Student: The target is a GIY-YIG domain-containing protein from bacteria, and the binder is a nanobody.
Target sequence: MASLKDIDNLVLRFSLEYRRAELPPIRRSEIYSLFSDKSIVPNAKLYWPETWPNSGERGVYAIFSRGKVLYIGKASLQDLGYRVGSYFMYSPDRKSAIPKSGHTWSQQPTSIVTWAVPKELFFEASALEEFLIFNLNSQLPDNTVGKAT
Starting nanobody: QVQLQESGGGLVQAGGSLRLSCTVSGRTPSVYMMGWFRQAAGKGREFVAAMLWNGGYAYHTDSVKGRFTISKDSAKNTMYLQMNSLKPEDTAVYYCAHQGRLPYSRSAKYFDNWGQGTQVTVSS

Modelled complex:
Amino acid sequence: MASLKDIDNLVLRFSLEYRRAELPPIRRSEIYSLFSDKSIVPNAKLYWPETWPNSGERGVYAIFSRGKVLYIGKASLQDLGYRVGSYFMYSPDRKSAIPKSGHTWSQQPTSIVTWAVPKELFFEASALEEFLIFNLNSQLPDNTVGKAT
Amino acid sequence: QVQLQESGGGLVQAGGSLRLSCTVSGRTPSVYMMGWFRQAAGKGREFVAAMLWNGGYAYHTDSVKGRFTISKDSAKNTMYLQMNSLKPEDTAVYYCAHQGRLPYSRSAKYFDNWGQGTQVTVSS
């Protein structure tokens, strides 16, 4: 399973090899923990129920379990906050975000990172998503199993 | 505050080699990408190479691919630029720089901190 470091390497490669230097850059968020307890997800700087990272932007998101990526998706024609928020609901004790009942995950999600593309370049969300999925392939357990999009 | 110090510049014959060093010190809360730029007399700063500090990916501009290699030693907080097969057109002041935030960009305006530069002169 891929790590945040593996995704960062690929986003940098996409940006430096294929994007013109003059374009507004792709911007990575801090790690967002799905838990209010700050001790659960290492290196997180944002915590449930804070606003989703890059919520008003377009781009790509990755959903992790304990530092390993489960799934990569995009928000090209809608905001990242709307798209990410569609996967989760409050836990009964309201101390975490848990998957909605219609979603099957190979492991419990623990954290999220987003990559914002410039709004006028919203179509780069689709290009970046495809680039990441292609290069990570079998390292994305929940992208290759039964999900309709 | 991140502080950068270059070393290893000098005079070398065409076809020769040099290794530049950049020592990183000070507060580094989100040091993400390190890079080398160069500035020839009368010209603007030109991107040479970059790498993620904690990653394995490195990018080199076309004019130096195959000749220059960016690398690091995390234990010494030092970045390197190994320069082989040097040409007179590589003559410039070389700067190391870093981005303390995560805009994935090779444009100089997104680099926050810069070293003072080290002169490389390649004689024909």
Structures and outcomes alike are computed here; nothing has been measured in a lab.

Student: Counting residues straight along the nanobody chain, N54 sits in CDR2 and only grazes the target's K5. I'd be much obliged if you could tell me whether N54D improves the affinity of this binder for the target.

Tutor: No, predicted affinity is steady, so the baseline stays as it is. D54 makes the same glancing contact with K5. The new negative charge faces a positively charged lysine, yet the model shows no closer engagement, which may be why nothing is gained.

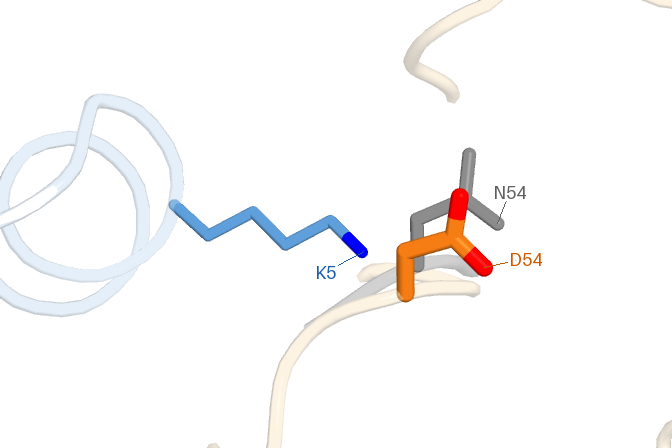
Close-up of N54D beside the target's K5, with the old side chain in gray, the new one in orange and the target in blue. In every panel, a dashed line is a polar contact in that particular model; the text goes by what most predictions agree on, which may be fewer bonds.

Student: Next is Y32L, in CDR1. Y32 has no lasting contact with the target. Is the Y32L variant a stronger or weaker binder than the running best?

Tutor: Weaker, by prediction, and the baseline is kept. L32 doesn't touch the target either. The one recorded change is at a neighbor: the binder's Y57 no longer packs against the target's N9. Y32 may help support the loops around it, but the contacts don't settle that.

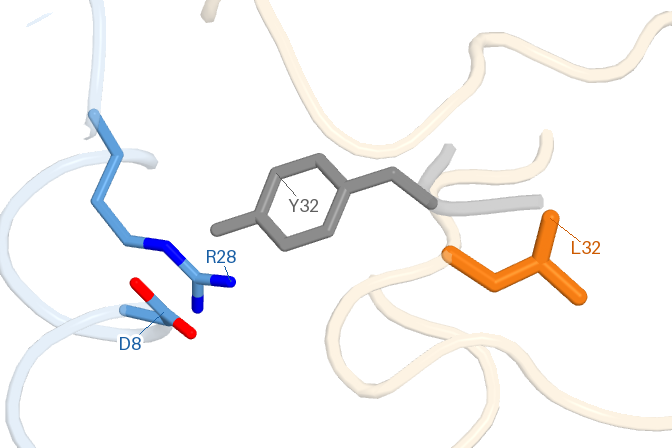
Close-up of Y32L, with the target's D8 and R28 drawn.

Student: In CDR3, R106 hydrogen-bonds to the backbone of the target's L16 and packs against L16 and A21. Can the R106L variant out-bind the running best?

Tutor: No, it is predicted to fall short, and the mutation is dropped. L106 still packs on L16 but loses both the hydrogen bond and A21. Leucine is shorter than arginine and has no polar group, which probably explains those losses. Nearby binder residues shift too: Y59 gives up E17 for L12, and Y104 gains D8 but loses its backbone bond to I26.

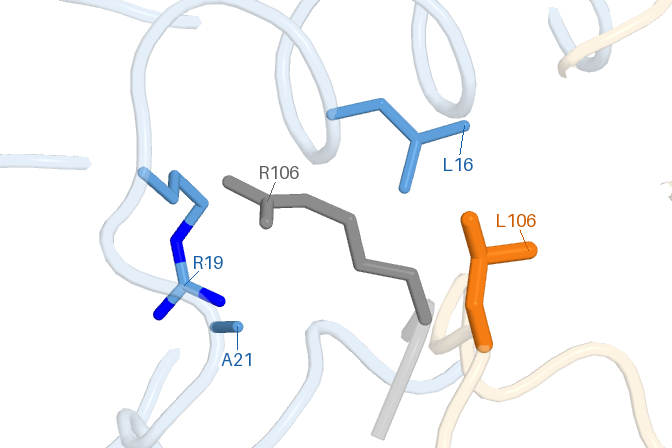
Close-up of R106L, with the target's L16, R19 and A21 drawn.

Student: Y59, at the end of CDR2, packs on the target's L16 and E17. What happens to affinity for the target when Y59W is introduced into the binder?

Tutor: Predicted affinity falls, and by a lot, so Y59 stays. The model can't place this variant reliably, so there are no new contacts to read. Tryptophan is also aromatic but bulkier, and it may simply not fit where tyrosine does.

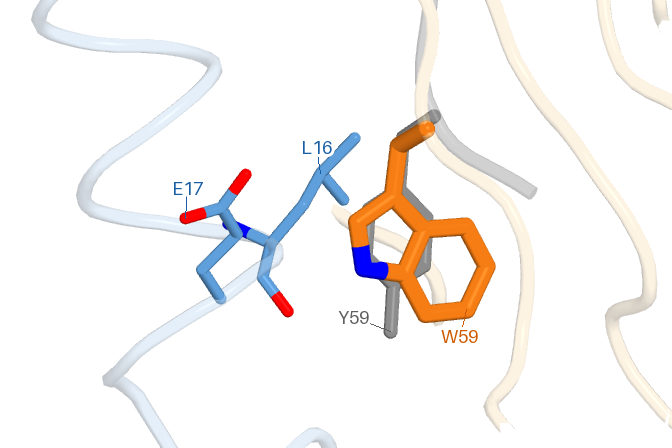
Close-up of Y59W, with the target's L16 and E17 drawn.

Student: W53 is in CDR2 and has no lasting contact with the target. I'm tempted to drop W53S from the panel. Would that mean missing a better binder?

Tutor: Yes, keep it; it is predicted to bind better, and it becomes the new baseline. S53 doesn't touch the target either. Around it, the binder's N54 now packs on K5 and Y104 packs on D8, though Y104 loses its backbone bond to I26. Perhaps a large aromatic with no partner was a poor use of that position, but the contacts only partly account for the gain.

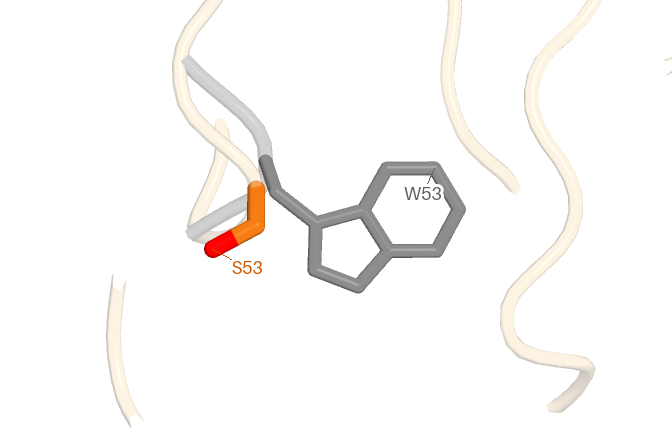
Close-up of W53S, where no target residue is close enough to be drawn.

Student: With S53 in the baseline, the neighboring L52 packs on the target's D8, N9 and L12. Estimate whether L52I improves, impairs, or maintains binding.

Tutor: It likely impairs binding, and the predicted drop is large, so L52 is retained. I52 packs on the same three residues. The damage shows next door, where N54 loses its backbone bond to K5, and Y57 loses both its backbone bond to N9 and its packing there. Isoleucine is as greasy as leucine but branches differently, so shape may be what disturbs the loop.

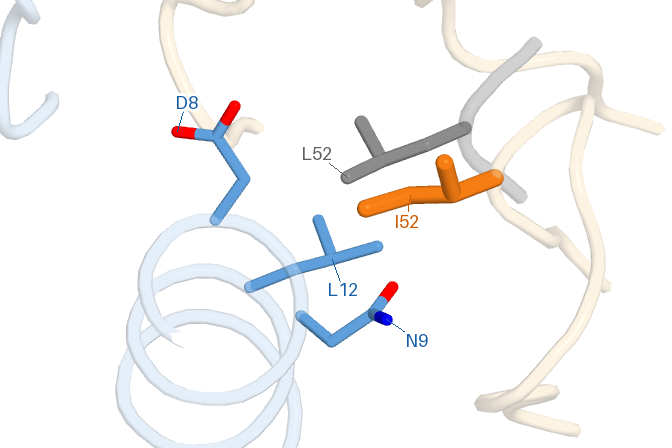
Close-up of L52I, with the target's D8, N9 and L12 drawn.

Student: In this baseline N54 packs on the target's K5 and bonds to it through its own backbone. I'd be much obliged if you could tell me whether N54E improves the affinity of this binder for the target.

Tutor: No, predicted affinity drops sharply, and N54 remains. E54 only skims K5, the backbone bond is gone, and the binder's G55 loses its own backbone bond to N9. As with the aspartate tried earlier, opposite charge doesn't secure the lysine. Glutamate's extra length may also upset the loop.

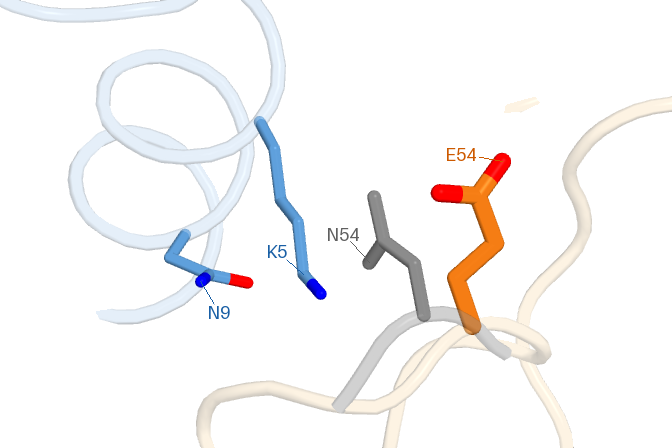
Close-up of N54E, with the target's K5 and N9 drawn.

Student: Y57, also in CDR2, packs on the target's N9, L12, R13 and E17. It hydrogen-bonds to E17, and its backbone bonds to N9. Is the Y57R variant a stronger or weaker binder than the running best?

Tutor: Much weaker, by prediction, so Y57 stays. No trustworthy placement comes out, and the new contacts are unknown. Arginine could in principle pair with E17, but it isn't aromatic and would also bring positive charge near R13.

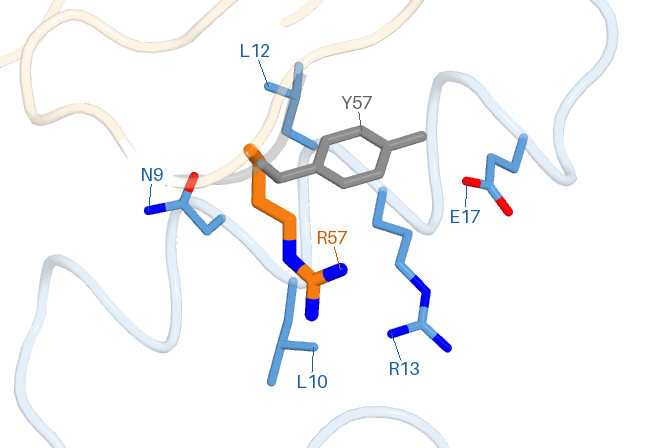
Close-up of Y57R laid onto the earlier design's pose, with the target's N9, L10, L12, R13 and E17 drawn.

Student: Back to L52, which packs on D8, N9 and L12. Can the L52S variant out-bind the running best?

Tutor: No, it is predicted to fall short, and leucine is kept. S52 gains a hydrogen bond to N9 but loses the packing. N54 also bonds to N9 now, at the cost of its contacts with K5, and G55 loses its backbone bond to N9. Serine is small and polar, so it probably can't replace leucine's greasy surface against L12.

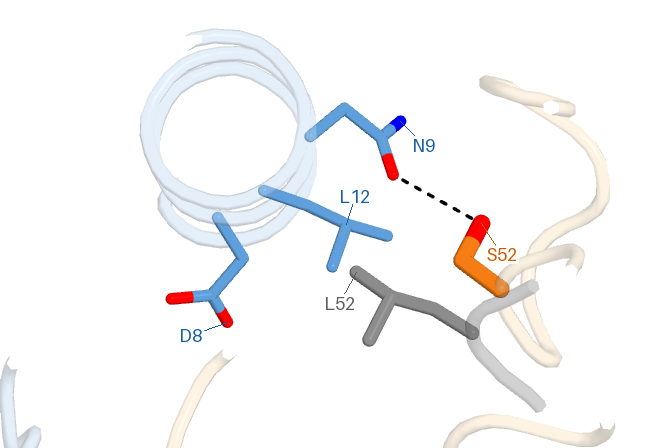
Close-up of L52S, with the target's D8, N9 and L12 drawn.

Student: P103 is in CDR3 and packs on the target's P25 and R27. What happens to affinity for the target when P103Y is introduced into the binder?

Tutor: Predicted affinity rises, and the baseline now carries W53S + P103Y. Y103 packs on the same two residues. Tyrosine offers a larger, aromatic surface to a proline and an arginine, which is a plausible source of the gain, though the list of contacts is unchanged.

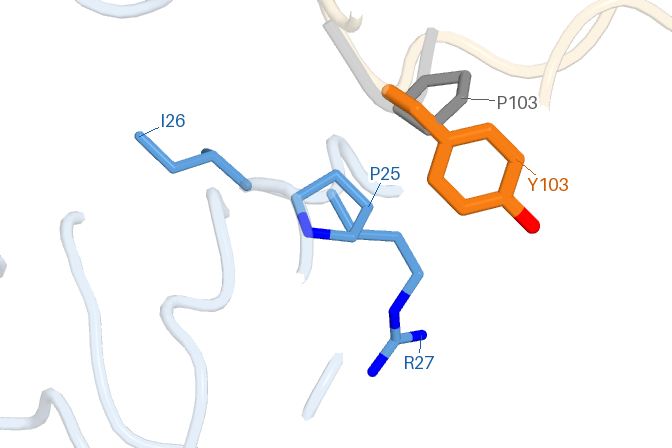
Close-up of P103Y, with the target's P25, I26 and R27 drawn.

Student: Y57 still has its packing on N9, L12, R13 and E17, its bond to E17 and its backbone bond to N9. I'm tempted to drop Y57D from the panel. Would that mean missing a better binder?

Tutor: No, drop it; binding is predicted to decline, and the baseline holds. D57 keeps only the backbone bond to N9. Aspartate is small and not aromatic, so the loss of packing likely matters. G55 and R106 each lose a contact too, while Y59 and Y104 pick some up, without making up the difference.

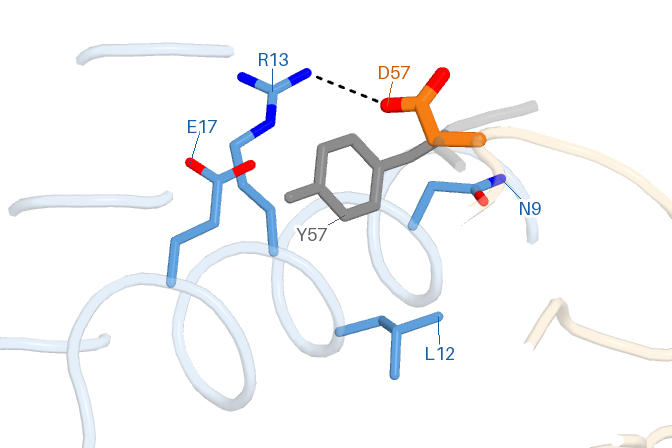
Close-up of Y57D, with the target's N9, L12, R13 and E17 drawn.

Student: R106 now packs on L16 and A21, without the earlier hydrogen bond. Estimate whether R106V improves, impairs, or maintains binding.

Tutor: It likely impairs binding, so arginine stays. V106 reaches L16 but not A21, just as leucine did, and a shorter side chain is the likely reason. Elsewhere in CDR3, L102 trades its contacts with R28 for D8, and Y103 comes off P25.

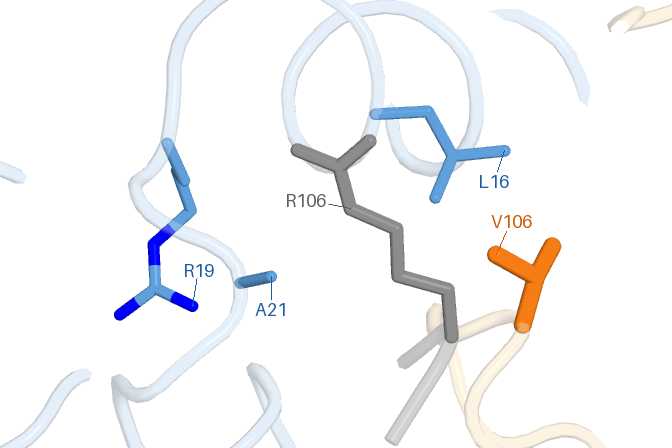
Close-up of R106V, with the target's L16, R19 and A21 drawn.

Student: Y59 still packs on L16 and E17. I'd be much obliged if you could tell me whether Y59D improves the affinity of this binder for the target.

Tutor: No, predicted affinity drops, and tyrosine is kept. D59 holds on to L16 but loses E17, which is unsurprising for a small, negatively charged residue near a glutamate. The binder's T28 and S30 gain hydrogen bonds to the target's K45 and E30, but L52, G55 and Y57 each lose a contact.

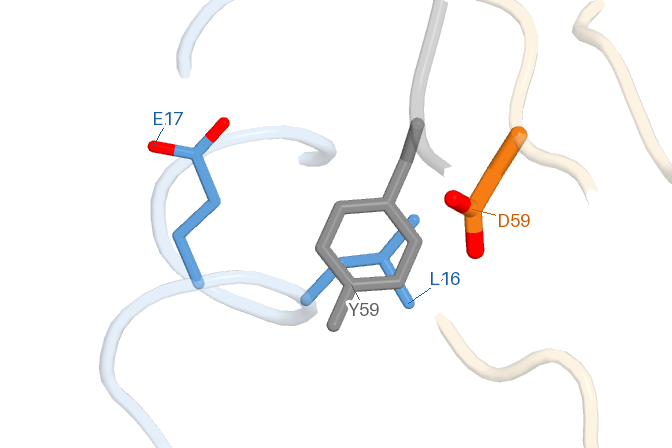
Close-up of Y59D, with the target's L16 and E17 drawn.

Student: Y57 again, with the same contacts as before. Is the Y57L variant a stronger or weaker binder than the running best?

Tutor: Much weaker, by prediction, and the baseline is unchanged. L57 keeps the backbone bond to N9 and packs on N9 and R13, but loses L12 and everything at E17. Leucine is greasy but has no hydroxyl to bond with E17 and no aromatic ring, so greasiness alone doesn't seem to be enough.

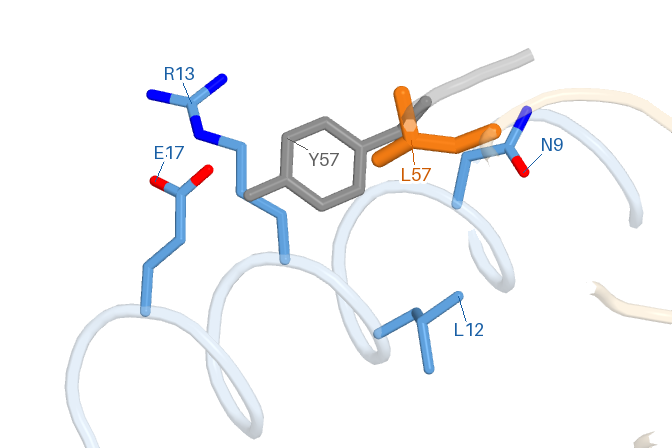
Close-up of Y57L, with the target's N9, L12, R13 and E17 drawn.

Student: L52 packs on D8, N9 and L12. Can the L52F variant out-bind the running best?

Tutor: No, it ties in the predictions, so the baseline isn't replaced. F52 still packs on D8 and L12 but not N9, and G55 loses its backbone bond to N9. In return, Y104 regains its backbone bond to I26 and S105 packs on P25. Phenylalanine is large and greasy, which probably lets it stand in for leucine here.

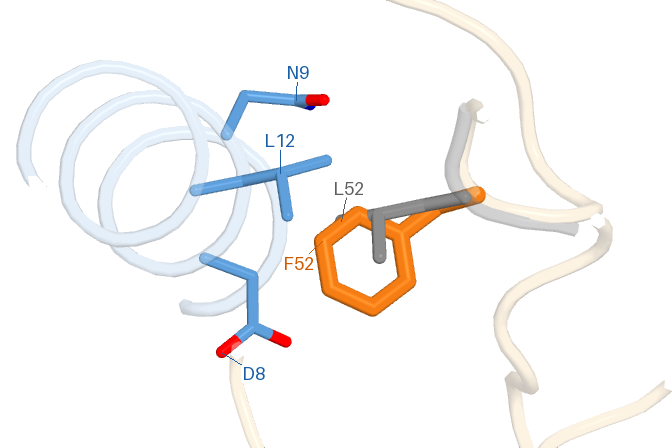
Close-up of L52F, with the target's D8, N9 and L12 drawn.

Student: Which design is the best overall?

Tutor: The one carrying W53S + P103Y, predicted to be a far better binder than the start.
Final nanobody: QVQLQESGGGLVQAGGSLRLSCTVSGRTPSVYMMGWFRQAAGKGREFVAAMLSNGGYAYHTDSVKGRFTISKDSAKNTMYLQMNSLKPEDTAVYYCAHQGRLYYSRSAKYFDNWGQGTQVTVSS

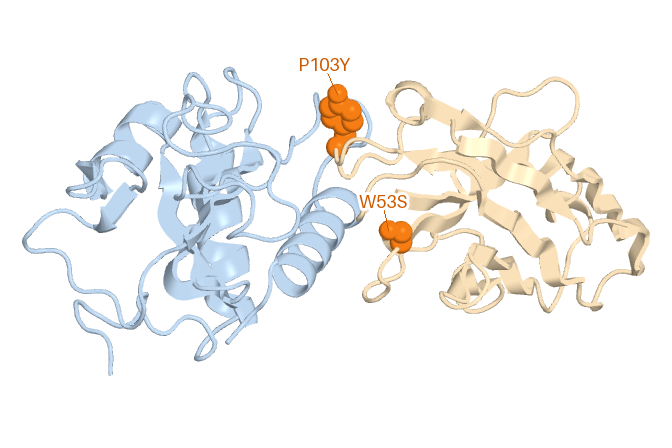
The whole final complex, with the target in pale blue, the binder in pale orange and the changed side chains as orange spheres.

Student: So what does this target want from a binder?

Tutor: The predictions favor a CDR2 that lies along the target's K5 to E17 stretch. Position 57 wants tyrosine, which both packs and hydrogen-bonds; arginine, aspartate and leucine all lose there. Position 59 also wants tyrosine, since tryptophan and aspartate both fail. Position 52 wants a greasy side chain of the right shape: leucine or phenylalanine, not isoleucine or serine. At 54, asparagine is the safe choice, because acidic residues aimed at K5 bring no gain, and glutamate does harm.

In CDR3, position 106 favors arginine, long enough to reach both L16 and A21, over leucine or valine. Position 103 favors tyrosine over proline against P25 and R27. Y104 has the most contacts of any binder residue, including D8 and W115, but it was never varied, so its importance is only inferred.

Residues that don't touch the target still count. Serine beats tryptophan at 53, and tyrosine beats leucine at 32, for reasons the contacts don't fully show. Above all, avoid judging a mutation by its own contacts alone: L52I keeps all of its own and still loses badly.